# Editing a minibinder against PerR

The target is the transcriptional regulator PerR from Moorellaceae.

Target sequence: MPAGTVLDLGKFQESERRLTPQRQAVLKAFLELSQEHPTAEAIYQAARRHCPTVGIATVYRSLDLFVQMGLIQKVPSLNGTARYETQKVPHNHFVCLKCGRIYEFDKRPVVDKNIEKEGFEVISSSTVCFGYCPACRQ

Starting binder sequence: QLEEEYGKRMLPFEEDGELKIIFRALSKEEILRLFGDPGVVFRYRNRFYKITPKARRIGSLYIFTLEEIEEPQ

The two are predicted to dock like this:
């Protein structure tokens, strides 16, 4: 970016992705509940604390928009009640075969470059390694 | 540089009296650009802001707190 580049956040009001007060309340509610895999109803109840006039239909439309944007993902449910979560940050996991301990490393897993070259958009990835941790390899 | 480049990947919002911004899936190069010297400046309601290291991560989302600055020259 050139020196002194200024991004006007107000310009988001002119796009289909504009965060209206109702959508902002839905986003805040989701972020508060994100570790609980909230249902749309749970998000709705929490969103009313931020915007009392928000309706359930707006909650669903907002969540669908956030899914479309890749900010969150919808978790399938056998009982038909959808739950929502953040997309997981790509992680490397190491599982010790002796003690069973799982270690997490924040480095992004290597994704085959051909996937994106063929036009696929990678939303998430993960790698699991198996072996012996430092305490167990002795 | 362009709102189109970042606009699909960022969302501003207000929380606890602070202006914050959510980014989806930032690379190291993009982070360096945002925090660089000069870095990216954000304008919101006639005030100017820079991104700060006060951040949280929820899944693939980076949520940064913005700090108000004087209007850049």
């Amino acid at each position: 970016m050139p020196a002194g580049t200024v991004l006007d956040l107000g310009k988001f009001q002119e796009s289909e992705r504009r965060l209206t007060p109702q959508r902002q309340a839905v986003l805040k509610a989701f972020l508060e509940l994100s570790q609980e895999h909230p249902t749309a109803e749970a998000i709705y109840q929490a969103a009313r604390r931020h915007c009392p006039t928000v309706g359930i239909a707006t909650v669903y439309r907002s969540l669908d928009l956030f899914v479309q944007m890749g900010l969150i993902q919808k978790v399938p449910s056998l009982n038909g009640t959808a739950r929502y979560e953040t997309q997981k940050v790509p992680h490397n996991h190491f599982v010790c075969l002796k003690c069973g301990r799982i270690y997490e490393f924040d480095k992004r897993p290597v994704v085959d470059k051909n996937i994106e070259k063929e036009g696929f958009e990678v939303i998430s990835s993960s790698t699991v390694c198996f072996g012996y941790c430092p305490a167990c390899r002795q | 540089q362009l709102e189109e480049e970042y606009g699909k990947r960022m969302l501003p919002f207000e929380e606890d009296g602070e202006l914050k911004i959510i980014f989806r899936a930032l690379s190291k190069e993009e982070i360096l650009r945002l925090f660089g010297d000069p870095g990216v400046v954000f304008r919101y309601r006639n005030r100017f802001y820079k991104i700060t290291p006060k951040a949280r991560r929820i899944g693939s989302l980076y949520i940064f707190t913005l700090e108000e600055i004087e209007e850049p020259q």

Every structure and outcome here comes from computation, and none from a binding measurement.

## 1. Q1M/L61K

Does Q1M/L61K leave the binder binding better or worse than the starting design?

Prediction: Worse. The edits put methionine at the binder's N-terminus and a positive charge in its sixth strand. Neither design can be placed reliably on the target, so contacts cannot explain the drop. The starting design remains the template, the best design so far.

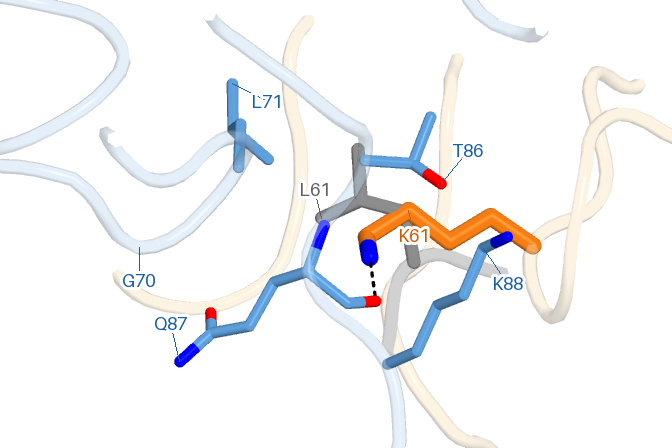
L61K near target L71, T86 and Q87, with the old side chain gray, the new one orange and target residues blue. In every panel, a dashed line is a polar contact in that particular model; only those that persist from model to model count as bonds in the text.

## 2. R33I/V41Y

Does R33I/V41Y damage binding?

Prediction: It doesn't; binding is stable. The binder's second helix trades a charge for a hydrophobic side chain, and its third strand gains an aromatic ring. Its position on the target is still uncertain, and neither edit is kept.

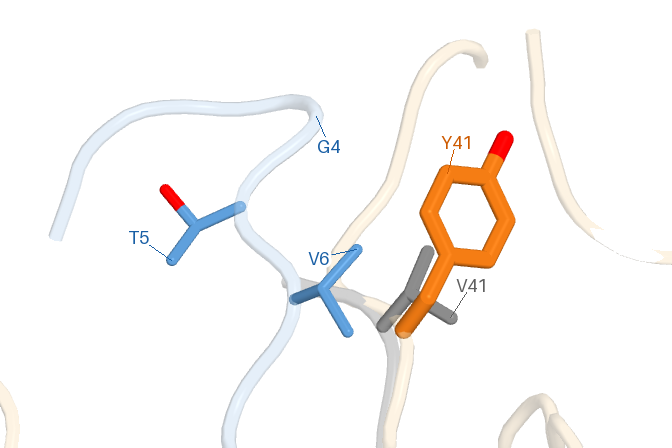
V41Y with target G4, T5 and V6.

## 3. R43K/F48L

Plainly put, does R43K/F48L help or harm binding?

Prediction: Neither, really. These are mild swaps, preserving a positive charge in the binder's third strand and a hydrophobic side chain in its fourth. No dependable binding arrangement emerges, and the template stays.

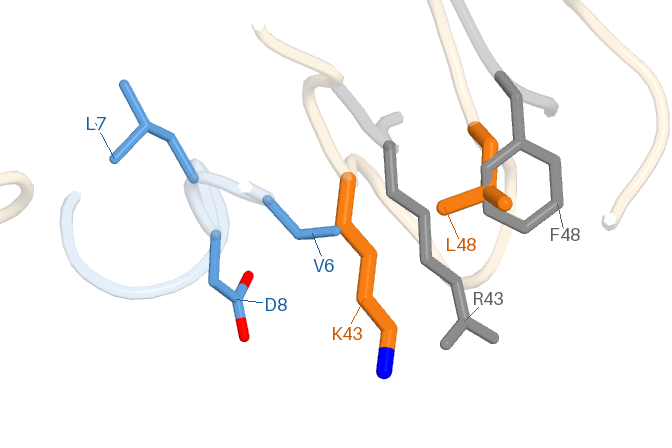
R43K/F48L with target V6, L7 and D8.

## 4. Q1E/L2V

Could Q1E/L2V be a favorable change for binding?

Prediction: Neutral, neither favorable nor harmful. An acidic N-terminal residue and a smaller side chain at the start of the binder's first helix leave the complex unresolved. Both edits are set aside.

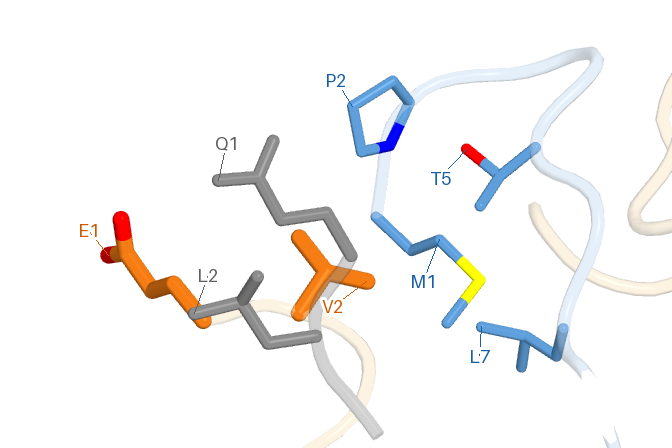
Q1E/L2V with target M1, P2, T5 and L7.

## 5. E3G/F48I

Is binding better or worse than the template's with E3G/F48I?

Prediction: Neither; it looks about equal. Glycine removes a side chain from the binder's first helix, and isoleucine replaces the ring in its fourth strand. There are still no trustworthy contacts to compare, and the template is unchanged.

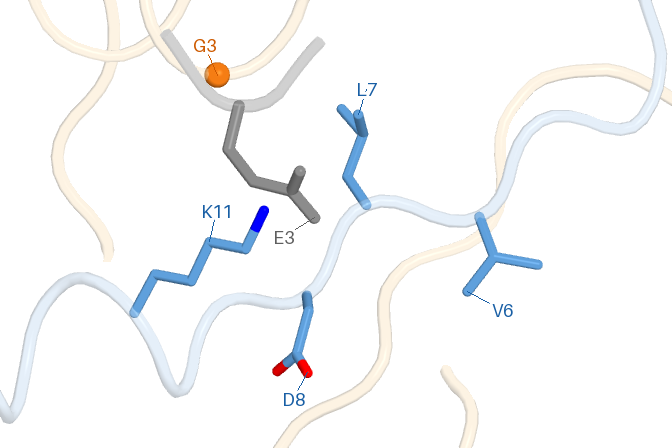
E3G with target V6, L7, D8 and K11.

## 6. K8Y/G59Q

Does binding suffer with K8Y/G59Q?

Prediction: It doesn't; binding holds level. Tyrosine replaces a charge in the binder's first helix, while glutamine replaces a flexible loop glycine. The variant finds no convincing place on the target and is not kept.

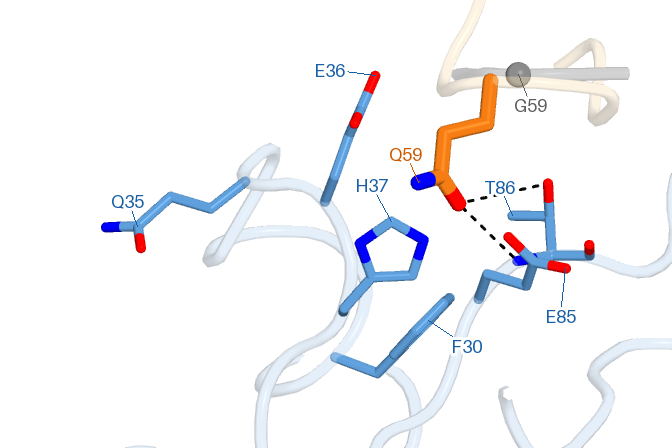
G59Q near target F30, H37, E85 and T86, with the old binder laid onto the new pose.

## 7. V40I/F48W

Does V40I/F48W help or harm?

Prediction: Neither. Both edits add bulk, in the binder's third and fourth strands, without settling how it docks. Leucine, isoleucine and tryptophan have now all appeared at binder position 48, each with a partner edit, to no clear effect. The template stays.

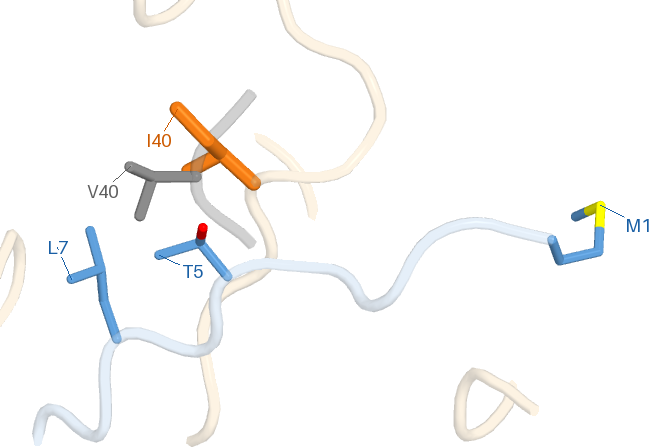
V40I with target M1, T5 and L7.

## 8. L11V/I58V

Would you call L11V/I58V favorable for binding?

Prediction: Yes, favorable. The binder now takes up a well-defined position. V11, in its first strand, nestles against target L19, M69 and L71, while V58, in its fifth, meets L31 on a target helix.

Valine suits strands, and its compact hydrophobic side chain may fit these greasy surfaces more easily than the larger originals. The edits arrive together, so neither can take sole credit. This variant becomes the template.

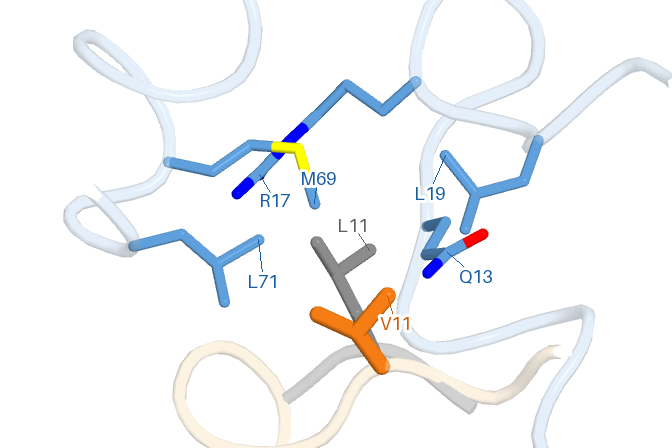
L11V with target R17, L19, M69 and L71.

## 9. E14D/E15R

How does binding with E14D/E15R compare with the template's?

Prediction: It is far worse. In the template's first strand, E14 makes hydrogen bonds involving the backbone with target Q24 and K28, and E15 grazes K28. With the edits, the binder's placement becomes uncertain again.

Arginine may be repelled by the positive target K28, and aspartate, less comfortable in strands than glutamate, may disturb the backbone. Either could contribute. The template keeps both glutamates.

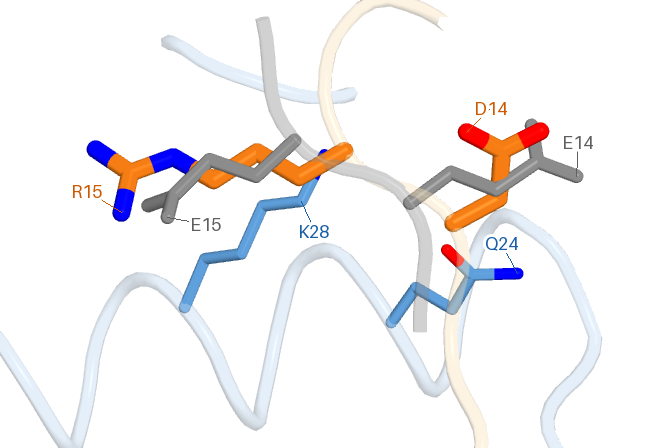
E14D/E15R with target Q24 and K28.

## 10. I21V/V40T

Is I21V/V40T damaging to binding?

Prediction: It isn't; binding is steady. In the binder's second strand, I21 rests against target L9, which the shorter valine only brushes. In the third, V40 contacts target L7, whereas the more polar threonine just skims T5 and L7. Binder S60 also loses a backbone-mediated hydrogen bond with target T86.

These contacts appear to have some slack, but the edits bring no gain and are not kept.

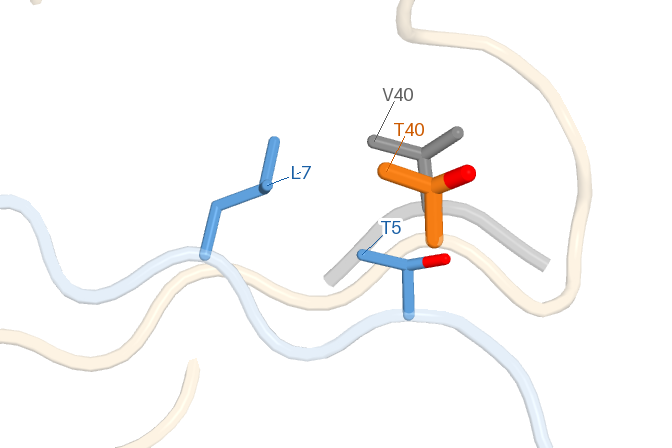
V40T with target T5 and L7.

## 11. L2V/E3T

Is L2V/E3T a help or a harm to binding?

Prediction: A harm. In the binder's first helix, L2 touches target L7, while E3 lies against L7 and F12 and hydrogen-bonds to the backbone of D8. V2 has no lasting contact, and T3 reaches only target T5.

Binder M10 gains target L7 and L9, but binder F13 loses target L31 and binder F35 loses target L7. The shorter, β-branched residues may suit a helix poorly and shift the fit. The earlier L2V and E3G edits had no defined interface to disturb. The template stays.

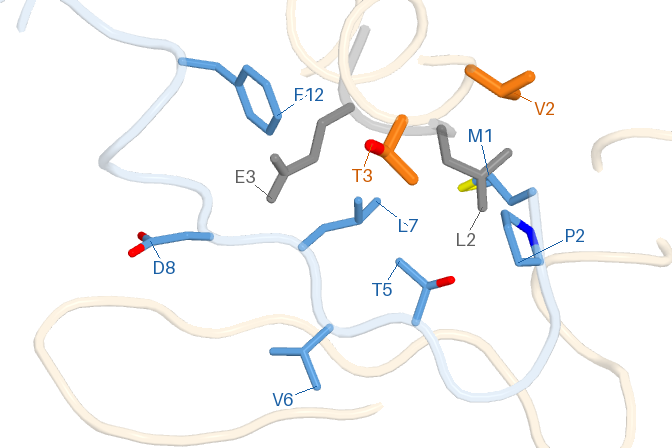
L2V/E3T with target T5, L7, D8 and F12.

## 12. M10H/F13M

Might M10H/F13M be a favorable change?

Prediction: No, unfavorable. Both positions lie in the binder's first strand. M10 leans on target F12, and the ring of F13 spreads across Q24, L27, K28 and L31 on a target helix. The variant can no longer be docked with confidence.

Flexible methionine may cover that helix less well than a flat ring, and histidine is a more polar partner for target F12. Their separate costs are unknown, and neither is kept.

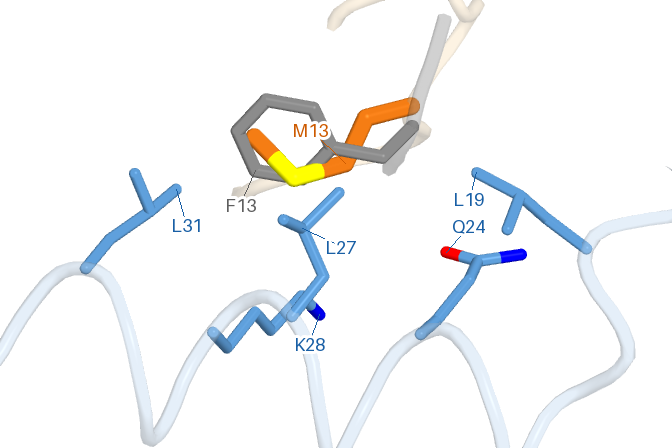
F13M with target L19, Q24, L27, K28 and L31.

## 13. E15M/R24N

With E15M/R24N, does the binder do better or worse than the template?

Prediction: Worse. The template's E15 lightly touches target K28. Its loop residue R24 hydrogen-bonds to the backbone of target M69 and lies against G70. After the edits, no reliable interface remains.

Asparagine may be too short to replace arginine. Both variants that remove the negative charge at binder position 15 also fare poorly, suggesting it is useful near target K28, though each carries another edit. The template is unchanged.

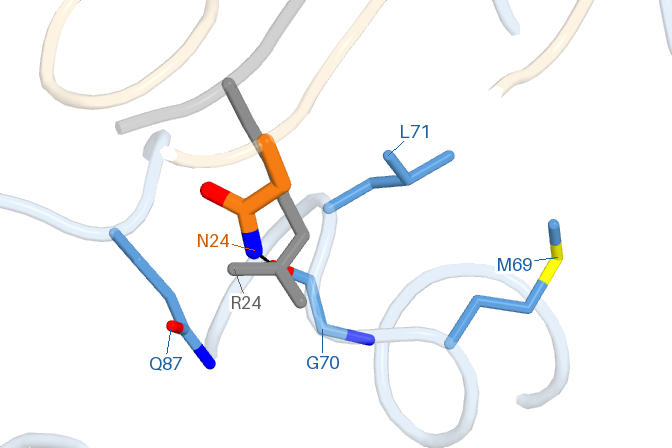
R24N with target M69, G70, L71 and Q87.

## 14. F35K/G39T

Does F35K/G39T hurt binding?

Prediction: It doesn't; binding stays about the same. F35, in the binder's second helix, contacts target L7, while lysine finds no steady partner. In the following loop, T39 preserves the main-chain hydrogen bond that G39 makes with target T5, a bond that needs no particular side chain.

Binder L2 moves from target L7 to T5, and binder M10 gains target L9, perhaps offsetting the lost ring. The edits are not carried forward.

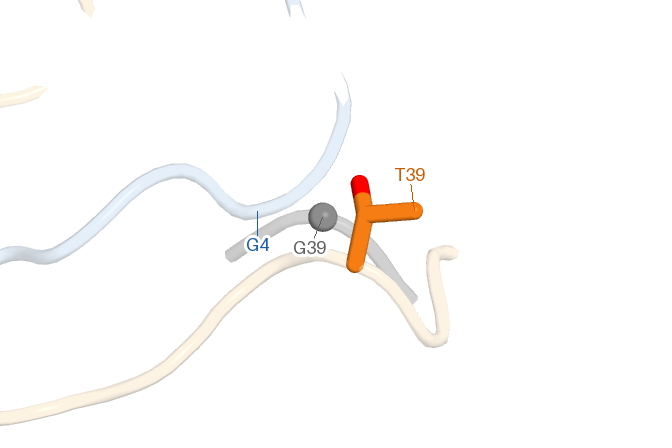
G39T beside target G4.

## 15. G7Q/Y44D

Simply put, does G7Q/Y44D help or harm binding?

Prediction: It helps. In the binder's first helix, G7 hardly reaches target F12, whereas glutamine settles against it. In the third strand, Y44 contacts target L9, while aspartate forms a salt bridge with target R18.

Target M1 gains contacts with binder Y6 and F35 and a main-chain hydrogen bond with binder L34. Binder L2 loses target L7, and binder E3 loses target D8 and F12, so those contacts are evidently dispensable here. The charge pairing and fuller packing plausibly outweigh the losses, though their shares cannot be separated. This is the new template.

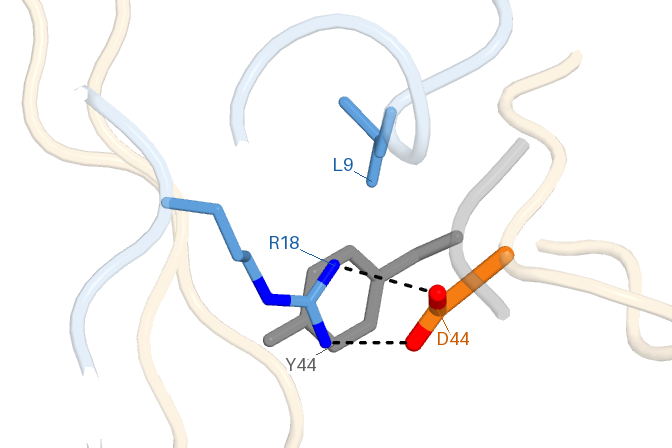
Y44D with target L9 and R18.

## 16. P12A/I22L

Would P12A/I22L count as favorable for binding?

Prediction: Yes, strongly favorable. P12, in the binder's first strand, sits against target L9 and F12. Alanine instead forms main-chain hydrogen bonds with target R17 and L19 and touches R18. Proline lacks a backbone NH, so replacing it plausibly lets the strand pair with this target loop. In the second strand, L22 keeps the contact I22 had with target L27.

Binder F13 gains target L19, binder E14 forms a salt bridge with target R18, and binder L19 reaches target L9. Binder V11 loses target M69, and binder F42 loses target L9. The new hydrogen bonds point toward P12A, but no variant tests it alone. Both edits are kept.

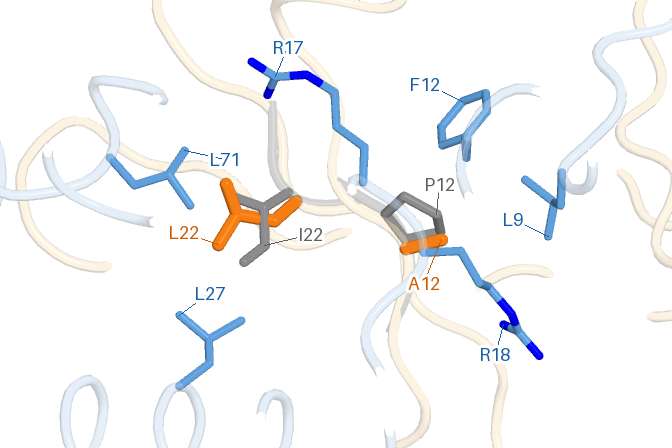
P12A/I22L with target L9, F12, R17, R18 and L27.

## What PerR wants from a binder

The best design overall carries G7Q/L11V/P12A/I22L/Y44D/I58V. It has a confidently modelled interface and is predicted to bind far better than the start.

Final binder sequence: QLEEEYQKRMVAFEEDGELKILFRALSKEEILRLFGDPGVVFRDRNRFYKITPKARRVGSLYIFTLEEIEEPQ

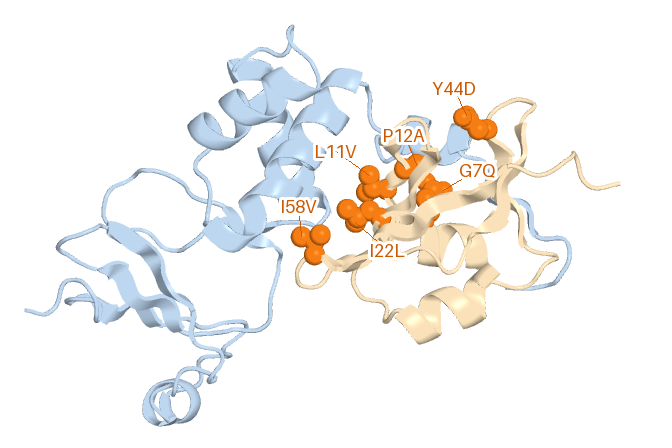
The whole final complex, with the target pale blue, the binder pale orange and side chains that differ from the start as orange spheres.

The predictions favor exposed backbone that can pair with the target. Binder A12 bonds to target R17 and L19, while binder G39, V41 and R43 run alongside the target's N-terminal stretch from G4 to L9.

Around that backbone, they favor well-fitted hydrophobic side chains: valine at binder position 11 for target L19 and L71, an aromatic ring at 13 for the helix bearing L27, leucine at 22 for L27, and valine at 58 for L31. Binder Q7 and M10 cover target F12. Acidic residues at binder positions 14, 15 and 44 complement target R18 and K28, and the long arginine at 24 reaches target G70 and L71.

Binder positions 21, 35, 39 and 40 look more forgiving. Since every edit was tested in a pair, the cautions apply to combinations. The predictions argue against restoring proline and isoleucine at binder positions 12 and 22, shortening 2 and 3 to β-branched residues, giving up M10 and F13, or removing the acid at 15 while shortening E14 or R24.